# Side-chain changes in a nanobody against a CysO-cysteine peptidase

The target is a CysO-cysteine peptidase from Pseudomonadota.

Target sequence: MALRITRAALEQIQRQAAREHPLEACGVIAAPCAETLASRVIPMRNQAASEIWFSFDPREQLKVWNELDERDEECRVLYHSHTASEAWPSREDIAHAQDPDVHYLILSTWPEARHRARSFRIVEGRVFEEQLSIQE

Starting nanobody, numbered sequentially: QVQLVESGGGLVQAGGSLRLSCAASGSFSPGYNIGWYRQAPGKQRDFLAVIEPDGDTDYADSVKGRFTISRDNAKNTAYLQMNSLKVEDTAVYYCAAWHPFMSLANYWGQGTQVTVSS

This is the structural model for those sequences.
């Protein structure tokens, strides 16, 4: 399986993560329900304002849900950044992932990271890495 | 998986009070945010209140001072106490629960109808 996103979407979330470093960046990439390509980035505020966590503001979450419904879109990707570790889900990420159908896209802004962006499904505590397919 | 069931809705006169309950079934972590939302006919779903795991709360301006959210973690239940009800509070009321990390997933029940008559 692969996650399909546009180059523009990937660059946008990478710029967000770099700008917010050393705080974790987070957000959503939406896709129309009928399409496989995810391209519409919805950056979201990290309410935790933390270098090692992220959380969403409840009011912002509601705005996102309403917007997705209006546009006949779904949350295809939940993304967040790690600032001092590789692009791999932490133990806490794995423990709290609740959506087996969502693509968890993890970025790393850590200077020593070997990989800058990786995509996963997390199903009942098990991590399945997927190919990140970038459409130009 | 968490399933949420709202209850306590009904018909009430303006100025009256109702207490809504949101009961969780299955594994419900005390680490979850719990929120209340409502949807009036022909409108988008509106935020009303949230209670965080540590007990911190926030309210929409339209209900601040009239509505109070609370939670009882021992019973896996959250409550919305609604006082001084107005006709414009008529809506279907939904609760939601989500972990503050790694999730936009919401568990929405079918809601409970609240109807405020003049």
């Amino acid at each position: 399986m692969a996650l399909r996103i546009t180059r523009a979407a990937l660059e946008q979330i990478q710029r967000q993560a770099a700008r917010e470093h050393p705080l974790e960046a987070c957000g959503v990439i939406a896709a129309p329900c009928a399409e496989t390509l995810a391209s519409r980035v919805i950056p979201m505020r990290n309410q935790a304002a933390s270098e090692i966590w992220f959380s969403f503001d409840p009011r912002e979450q509601l705005k996102v849900w309403n917007e997705l419904d209006e546009r006949d879109e779904e949350c295809r990707v939940l993304y967040h950044s790690h600032t001092a570790s590789e692009a791999w889900p932490s133990r806490e990420d794995i423990a709290h992932a609740q959506d087996p159908d969502v693509h968890y896209l993890i970025l790393s802004t850590w200077p020593e990271a070997r990989h800058r962006a990786r995509s996963f499904r997390i199903v009942e505590g098990r991590v399945f890495e997927e190919q990140l397919s970038i459409q130009e | 998986q968490v399933q949420l069931v709202e209850s306590g809705g009904g018909l009430v006169q303006a100025g009256g009070s109702l207490r809504l309950s949101c009961a969780a079934s299955g594994s419900f972590s005390p680490g979850y945010n719990i929120g209340w939302y409502r949807q009036a006919p022909g409108k988008q779903r509106d935020f009303l209140a949230v209670i965080e795991p540590d007990g911190d709360t926030d309210y929409a301006d339209s209900v601040k001072g009239r509505f109070t959210i609370s939670r009882d973690n021992a019973k896996n239940t959250a409550y919305l106490q609604m006082n001084s009800l107005k006709v414009e509070d008529t809506a279907v009321y939904y609760c939601a629960a989500w972990h503050p990390f790694m999730s936009l997933a919401n568990y929405w029940g079918q809601g409970t109808q609240v109807t405020v008559s003049s």

However plausible they seem, all the structures and binding effects here are computed predictions, not measurements.

## Asp58Gly

Asp58, in the nanobody's CDR2, forms a salt bridge with target Arg59. Replacing it with glycine is predicted to diminish binding greatly, so the starting design remains the incumbent, the best so far. The mutant has no reliable pose. Glycine removes the carboxylate and loosens the backbone, and the lost charge pair is the likely cost.

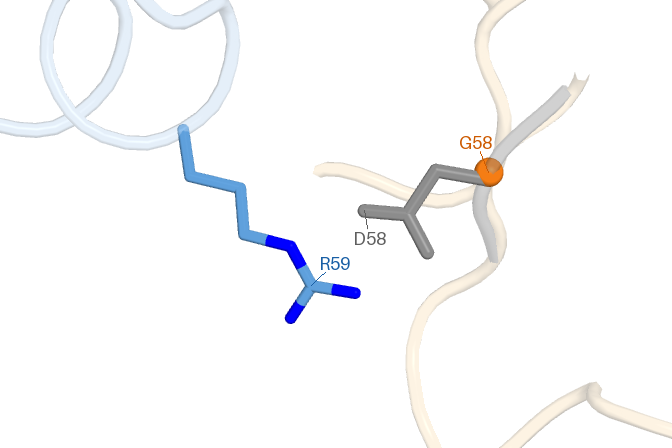
Asp58Gly beside target Arg59, with the old side chain gray, the new residue orange and target residues blue. Here and below, any dashes link polar atoms that lie close in one sampled model; the text counts only contacts that most of the models share.

## Asn106Trp and Tyr107Phe

In CDR3, Asn106 rests against target Trp65, while Tyr107 grazes target Gln98. Together the changes are predicted to diminish binding. No dependable pose emerges. The bulky indole may crowd the target's helix, but the lost tyrosine hydroxyl could also matter.

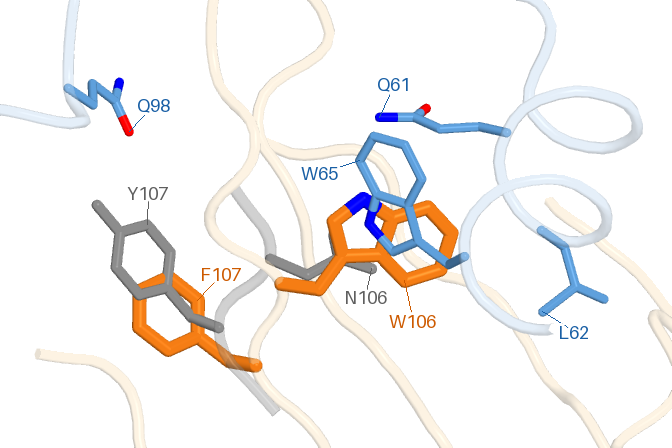
Asn106Trp and Tyr107Phe with target Gln61, Leu62, Trp65 and Gln98.

## Pro100Val

Pro100, also in CDR3, only brushes the target's Phe54–Phe56 loop. Valine here is predicted to diminish binding. The mutant's placement is uncertain. Because proline's ring restricts the backbone, its value may lie in shaping CDR3.

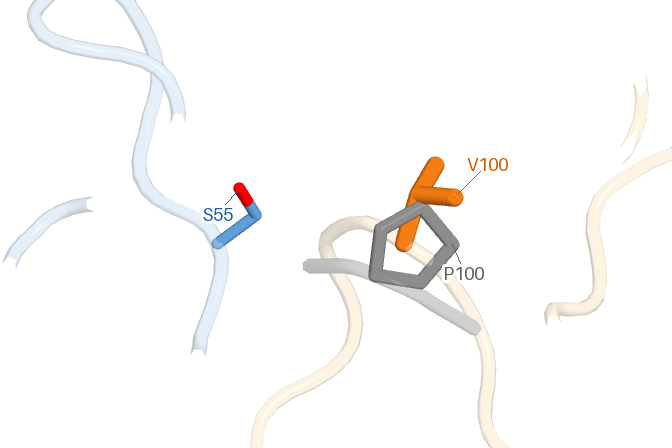
Pro100Val near target Ser55.

## Pro100Ile and Leu104Ile

This mutant pairs isoleucine at the lightly touching Pro100 with a change at Leu104. That CDR3 leucine packs against target Val28, Phe56, Gln61, Cys75 and Leu78, and its backbone hydrogen-bonds to target Trp65. The pair is predicted to diminish binding. With no trustworthy pose, the effect of branching closer to the backbone at 104 cannot be separated from the loss of proline.

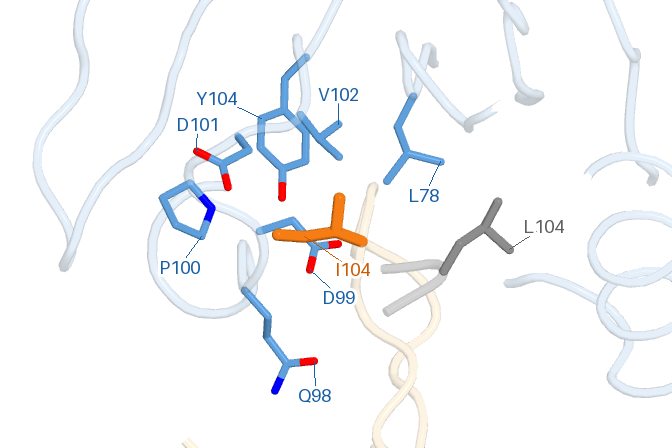
Leu104Ile among target Leu78, Gln98–Val102 and Tyr104.

## Pro100His

Histidine puts a polar ring where Pro100 skims the target's loop. The change is predicted to diminish binding. Again the pose is unresolved, and hydrogen-bonding capacity seems no substitute for proline's constraint.

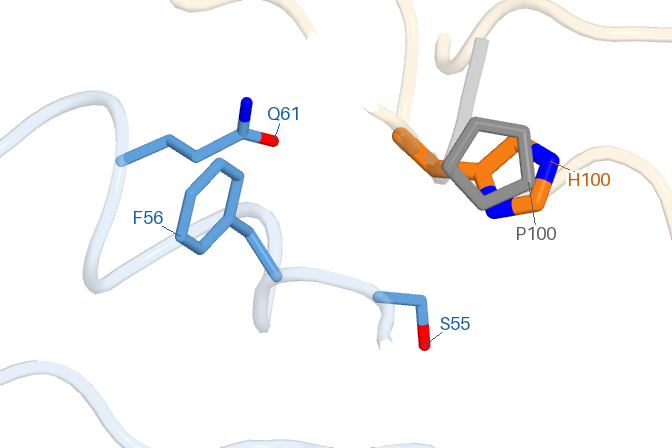
Pro100His with target Ser55, Phe56 and Gln61.

## Pro100Phe

Phenylalanine offers a large nonpolar face at the same glancing contact. It is predicted to diminish binding, and yields no convincing pose. Branched, polar and aromatic replacements all fare poorly, suggesting that proline's backbone geometry matters more than added surface.

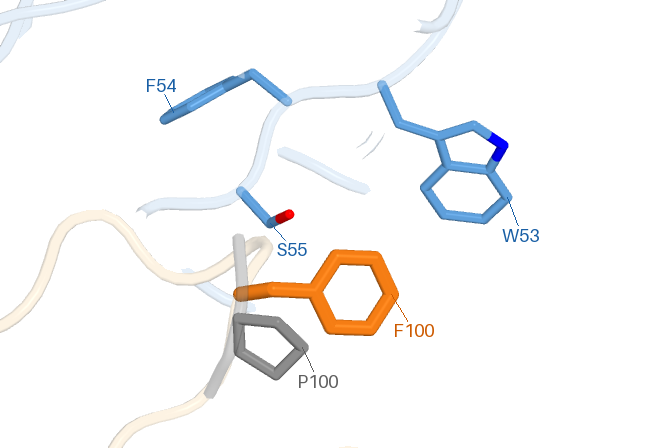
Pro100Phe beside target Trp53, Phe54 and Ser55.

## Met102Gly and Ala105Lys

In CDR3, Met102 lies against target Phe54, His80, Asp93, His96 and Tyr104, whereas Ala105 just reaches target Asp99. The combination is predicted to boost binding and becomes the incumbent.

The pose shifts. Gly102 sits lightly by target Leu78, Asp99, Val102 and Tyr104, and Lys105 grazes target Trp65. Nanobody His99 gains packing with target Gln98, and Asn106 gains contacts with target Leu62 and Asn66, although Phe101 leaves target Trp53 and Leu104 leaves target Leu78. Glycine may let the loop resettle, and lysine may suit this acidic surface, but neither can be credited alone.

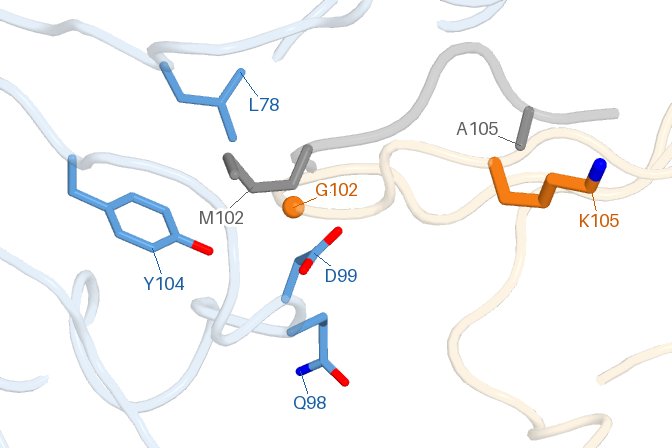
Met102Gly and Ala105Lys with target Leu78, Gln98, Asp99 and Tyr104.

## Ser103Tyr

The backbone of CDR3 Ser103 hydrogen-bonds to target Trp65. Tyrosine is predicted to diminish binding, and the incumbent stands. The new ring packs against target Asp99, but the Trp65 bond disappears, as does one from nanobody Trp98 to the backbone of target Pro58. The extra bulk probably displaces the loop.

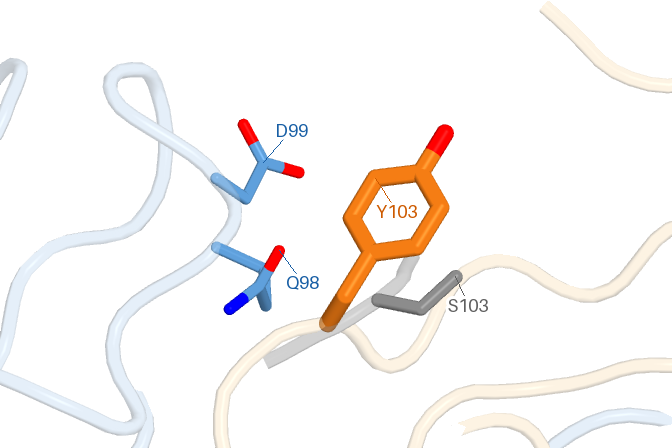
Ser103Tyr beside target Gln98 and Asp99.

## Phe101His

Phe101, in CDR3, contacts target Phe54, Ser55 and His96. Histidine is predicted to boost binding, making this mutant the incumbent.

His101 packs against target Trp53, Phe54 and His96 and hydrogen-bonds to the Phe54 backbone. Elsewhere, nanobody Trp98 gains a bond to target Gln61, while Asn106 gives up target Leu62 and Asn66. Imidazole likely suits this site because it keeps a flat ring while satisfying a polar backbone group.

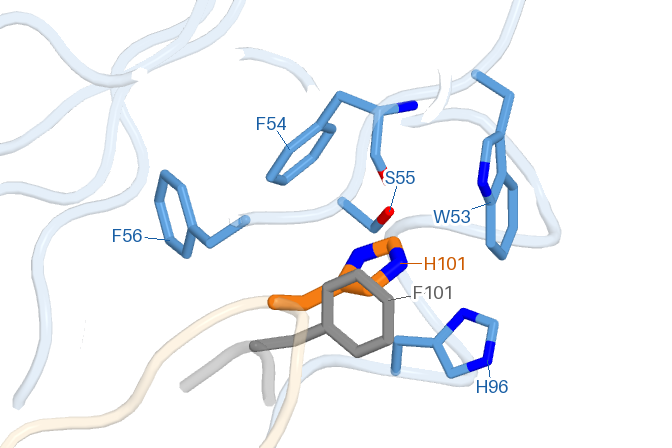
Phe101His with target Trp53–Phe56 and His96.

## Asn33His

Asn33, in CDR1, makes faint contact with target Pro58 and Gln61. Here histidine is predicted to diminish binding sharply, so it is not kept. It packs against Pro58, and CDR3 picks up other contacts, but hydrogen bonds vanish between nanobody Glu52, Trp98 and Ser103 and, respectively, target Gln47, Pro58 and Trp65. The larger side chain may push its neighbors out of register.

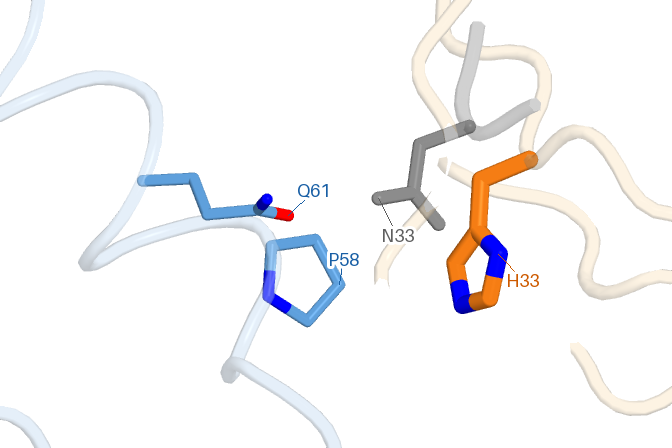
Asn33His next to target Pro58 and Gln61.

## Asn106Asp

Aspartate keeps the shape of Asn106, which leans on target Trp65, but adds negative charge. This change is predicted to diminish binding and is dropped. The Trp65 packing survives and nanobody Gln44 gains a bond to target Glu70, yet Trp98 and Ser103 lose their bonds to target Pro58 and Trp65. A carboxylate may be unwelcome beside an indole on an already acidic surface.

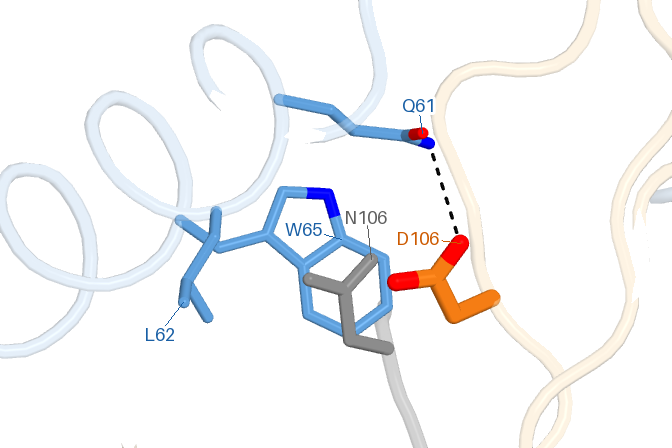
Asn106Asp with target Gln61, Leu62 and Trp65.

## Trp98Phe and Leu104Asn

In CDR3, Trp98 covers target Pro58, Gln61 and Leu62, hydrogen-bonding to Gln61 and the Pro58 backbone. Leu104 now lies against target Glu74 and Val102, with a backbone bond to target Asp99. The two changes are predicted to boost binding, and both enter the incumbent.

Phe98 retains the packing without the hydrogen bonds. Asn104 keeps the Glu74 and Asp99 contacts and bonds to the backbone of target Cys75 through both its side chain and its main chain. Pairing with this strand plausibly drives the gain, though the changes are not tested separately.

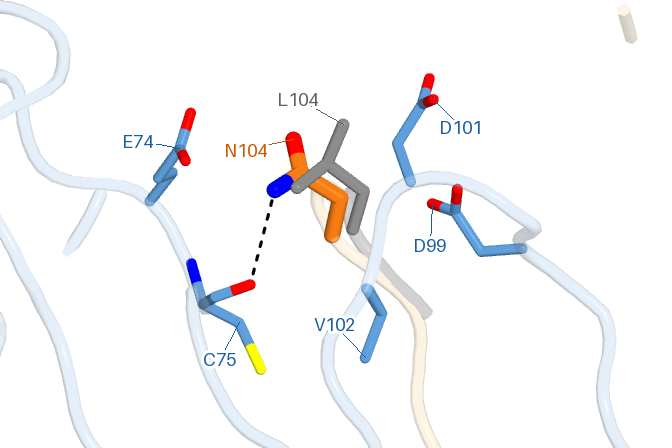
Leu104Asn with target Glu74, Cys75, Asp99, Asp101 and Val102.

## His99Arg

His99, in CDR3, touches target His96 and Gln98, and its backbone bonds to target Gln61. Arginine is predicted to boost binding and is carried forward.

Arg99 keeps the Gln61 bond and both packs against and hydrogen-bonds to Gln98, while nanobody His101 gains a bond to target His96. Arginine's reach and hydrogen-bond donors probably outweigh the costs: nanobody Glu52 and Pro100 lose bonds to target Gln47 and Phe56, and Asp58 approaches the like-charged target Asp57.

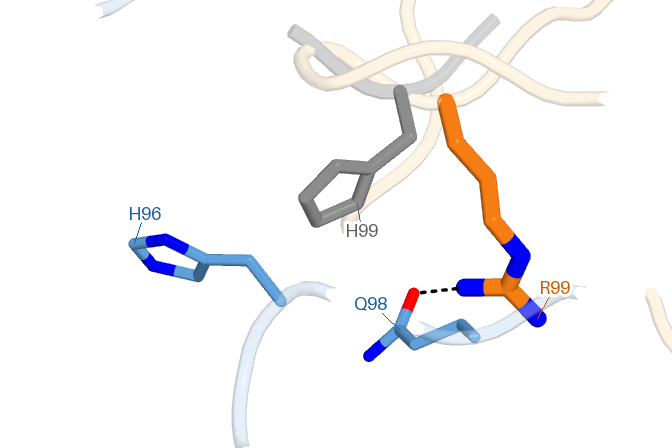
His99Arg beside target His96 and Gln98.

## Asn106Leu

Leucine is a nonpolar replacement of similar size for Asn106, still against target Trp65. The mutant is predicted to diminish binding markedly and is set aside. Leu106 adds packing with target Leu62, but nanobody Asn104 loses its main-chain bonds to target Cys75 and Asp99. Given the tryptophan and aspartate mutants, a compact, neutral amide may be what best preserves the loop's position.

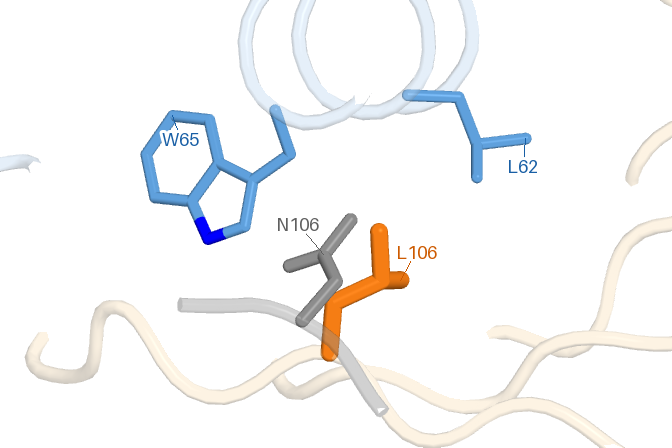
Asn106Leu with target Leu62 and Trp65.

## Pro53Val and Gly102Ser

Pro53, in CDR2, has no persistent target contact, and Gly102 lies loosely by target Phe56, Gln61, Trp65 and Leu78. Changing both is predicted to diminish binding greatly, leaving the incumbent in place.

Val53 makes no lasting contact either. Ser102 bonds to target Asp99 and, through its backbone, Trp65. Its neighbors gain contacts, but His101 loses its bond to target His96, Arg99 its packing with target Gln98, and framework Arg45 its salt bridge with target Asp69. Either change could distort a loop, and the contacts do not say which.

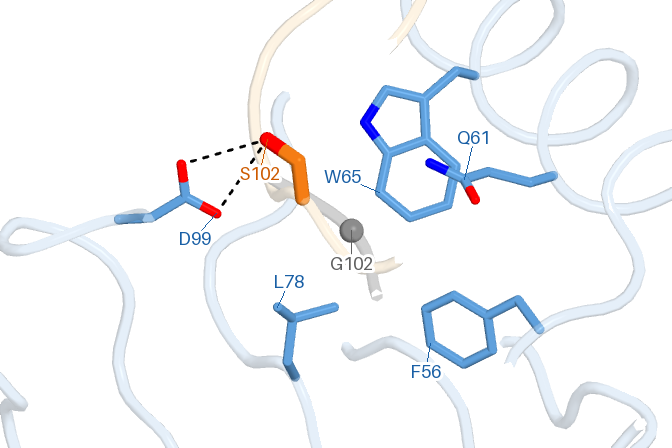
Gly102Ser among target Phe56, Gln61, Trp65, Leu78 and Asp99.

## Pro100Leu and His101Asp

Pro100 grazes target Phe56 and Gln61, while His101 packs against and bonds to target Phe54 and His96. This pair is predicted to diminish binding severely and is not adopted. No credible pose remains. Losing both the proline's constraint and the histidine's ring probably unsettles the loop, though their shares are unknown.

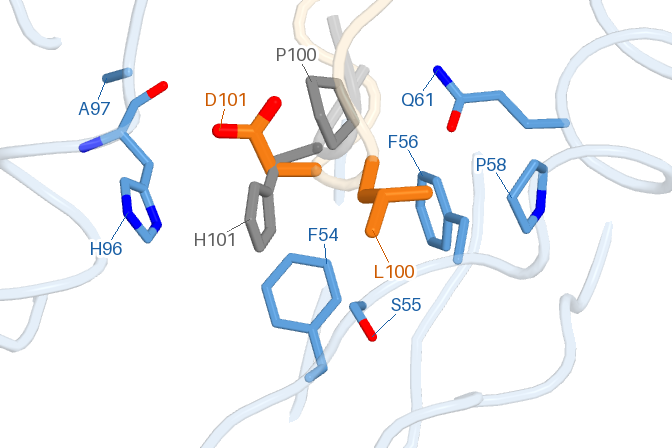
Pro100Leu and His101Asp with target Phe54–Phe56, Pro58, Gln61, His96 and Ala97.

## The resulting design

The best design is the His99Arg mutant, which also carries Trp98Phe, Phe101His, Met102Gly, Leu104Asn and Ala105Lys. It is predicted to bind far better than the starting nanobody, with a confidently modelled interface.

Final sequence: QVQLVESGGGLVQAGGSLRLSCAASGSFSPGYNIGWYRQAPGKQRDFLAVIEPDGDTDYADSVKGRFTISRDNAKNTAYLQMNSLKVEDTAVYYCAAFRPHGSNKNYWGQGTQVTVSS

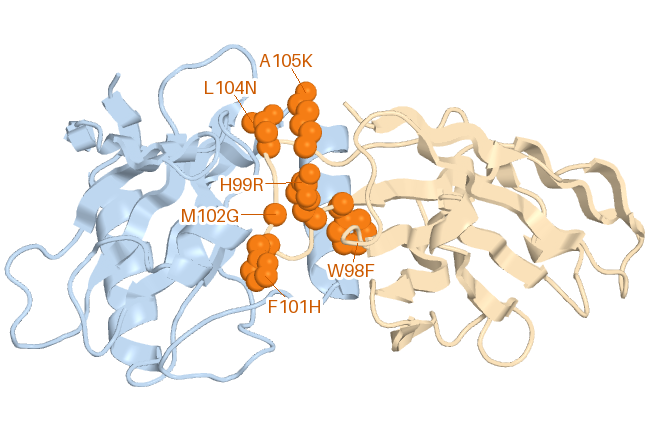
The final complex, with the target pale blue, the nanobody pale orange and the changed side chains as orange spheres.

## What the target wants from a binder

The predictions favor aromatic cover for the target's helix at Pro58–Leu62, supplied by nanobody Phe47 and Phe98, with framework Tyr37 and Trp108 against target Asn66. Complementary charges flank this patch: nanobody Asp58 meets target Arg59, and Arg45 meets target Asp69.

Along CDR3, they favor a long hydrogen-bond donor at 99 for target Gln98, a polar ring at 101 for target Phe54 and His96, and a neutral amide at 106 against target Trp65. Asn104, bonded to target Cys75, and Gly102 and Lys105 also belong to the favored loop, although each arrives with another change.

The predictions argue against removing Asp58 or Pro100, enlarging positions 33 or 103, and making 106 acidic or hydrophobic. Extra packing tends not to pay when it costs hydrogen bonds elsewhere in the modelled interface.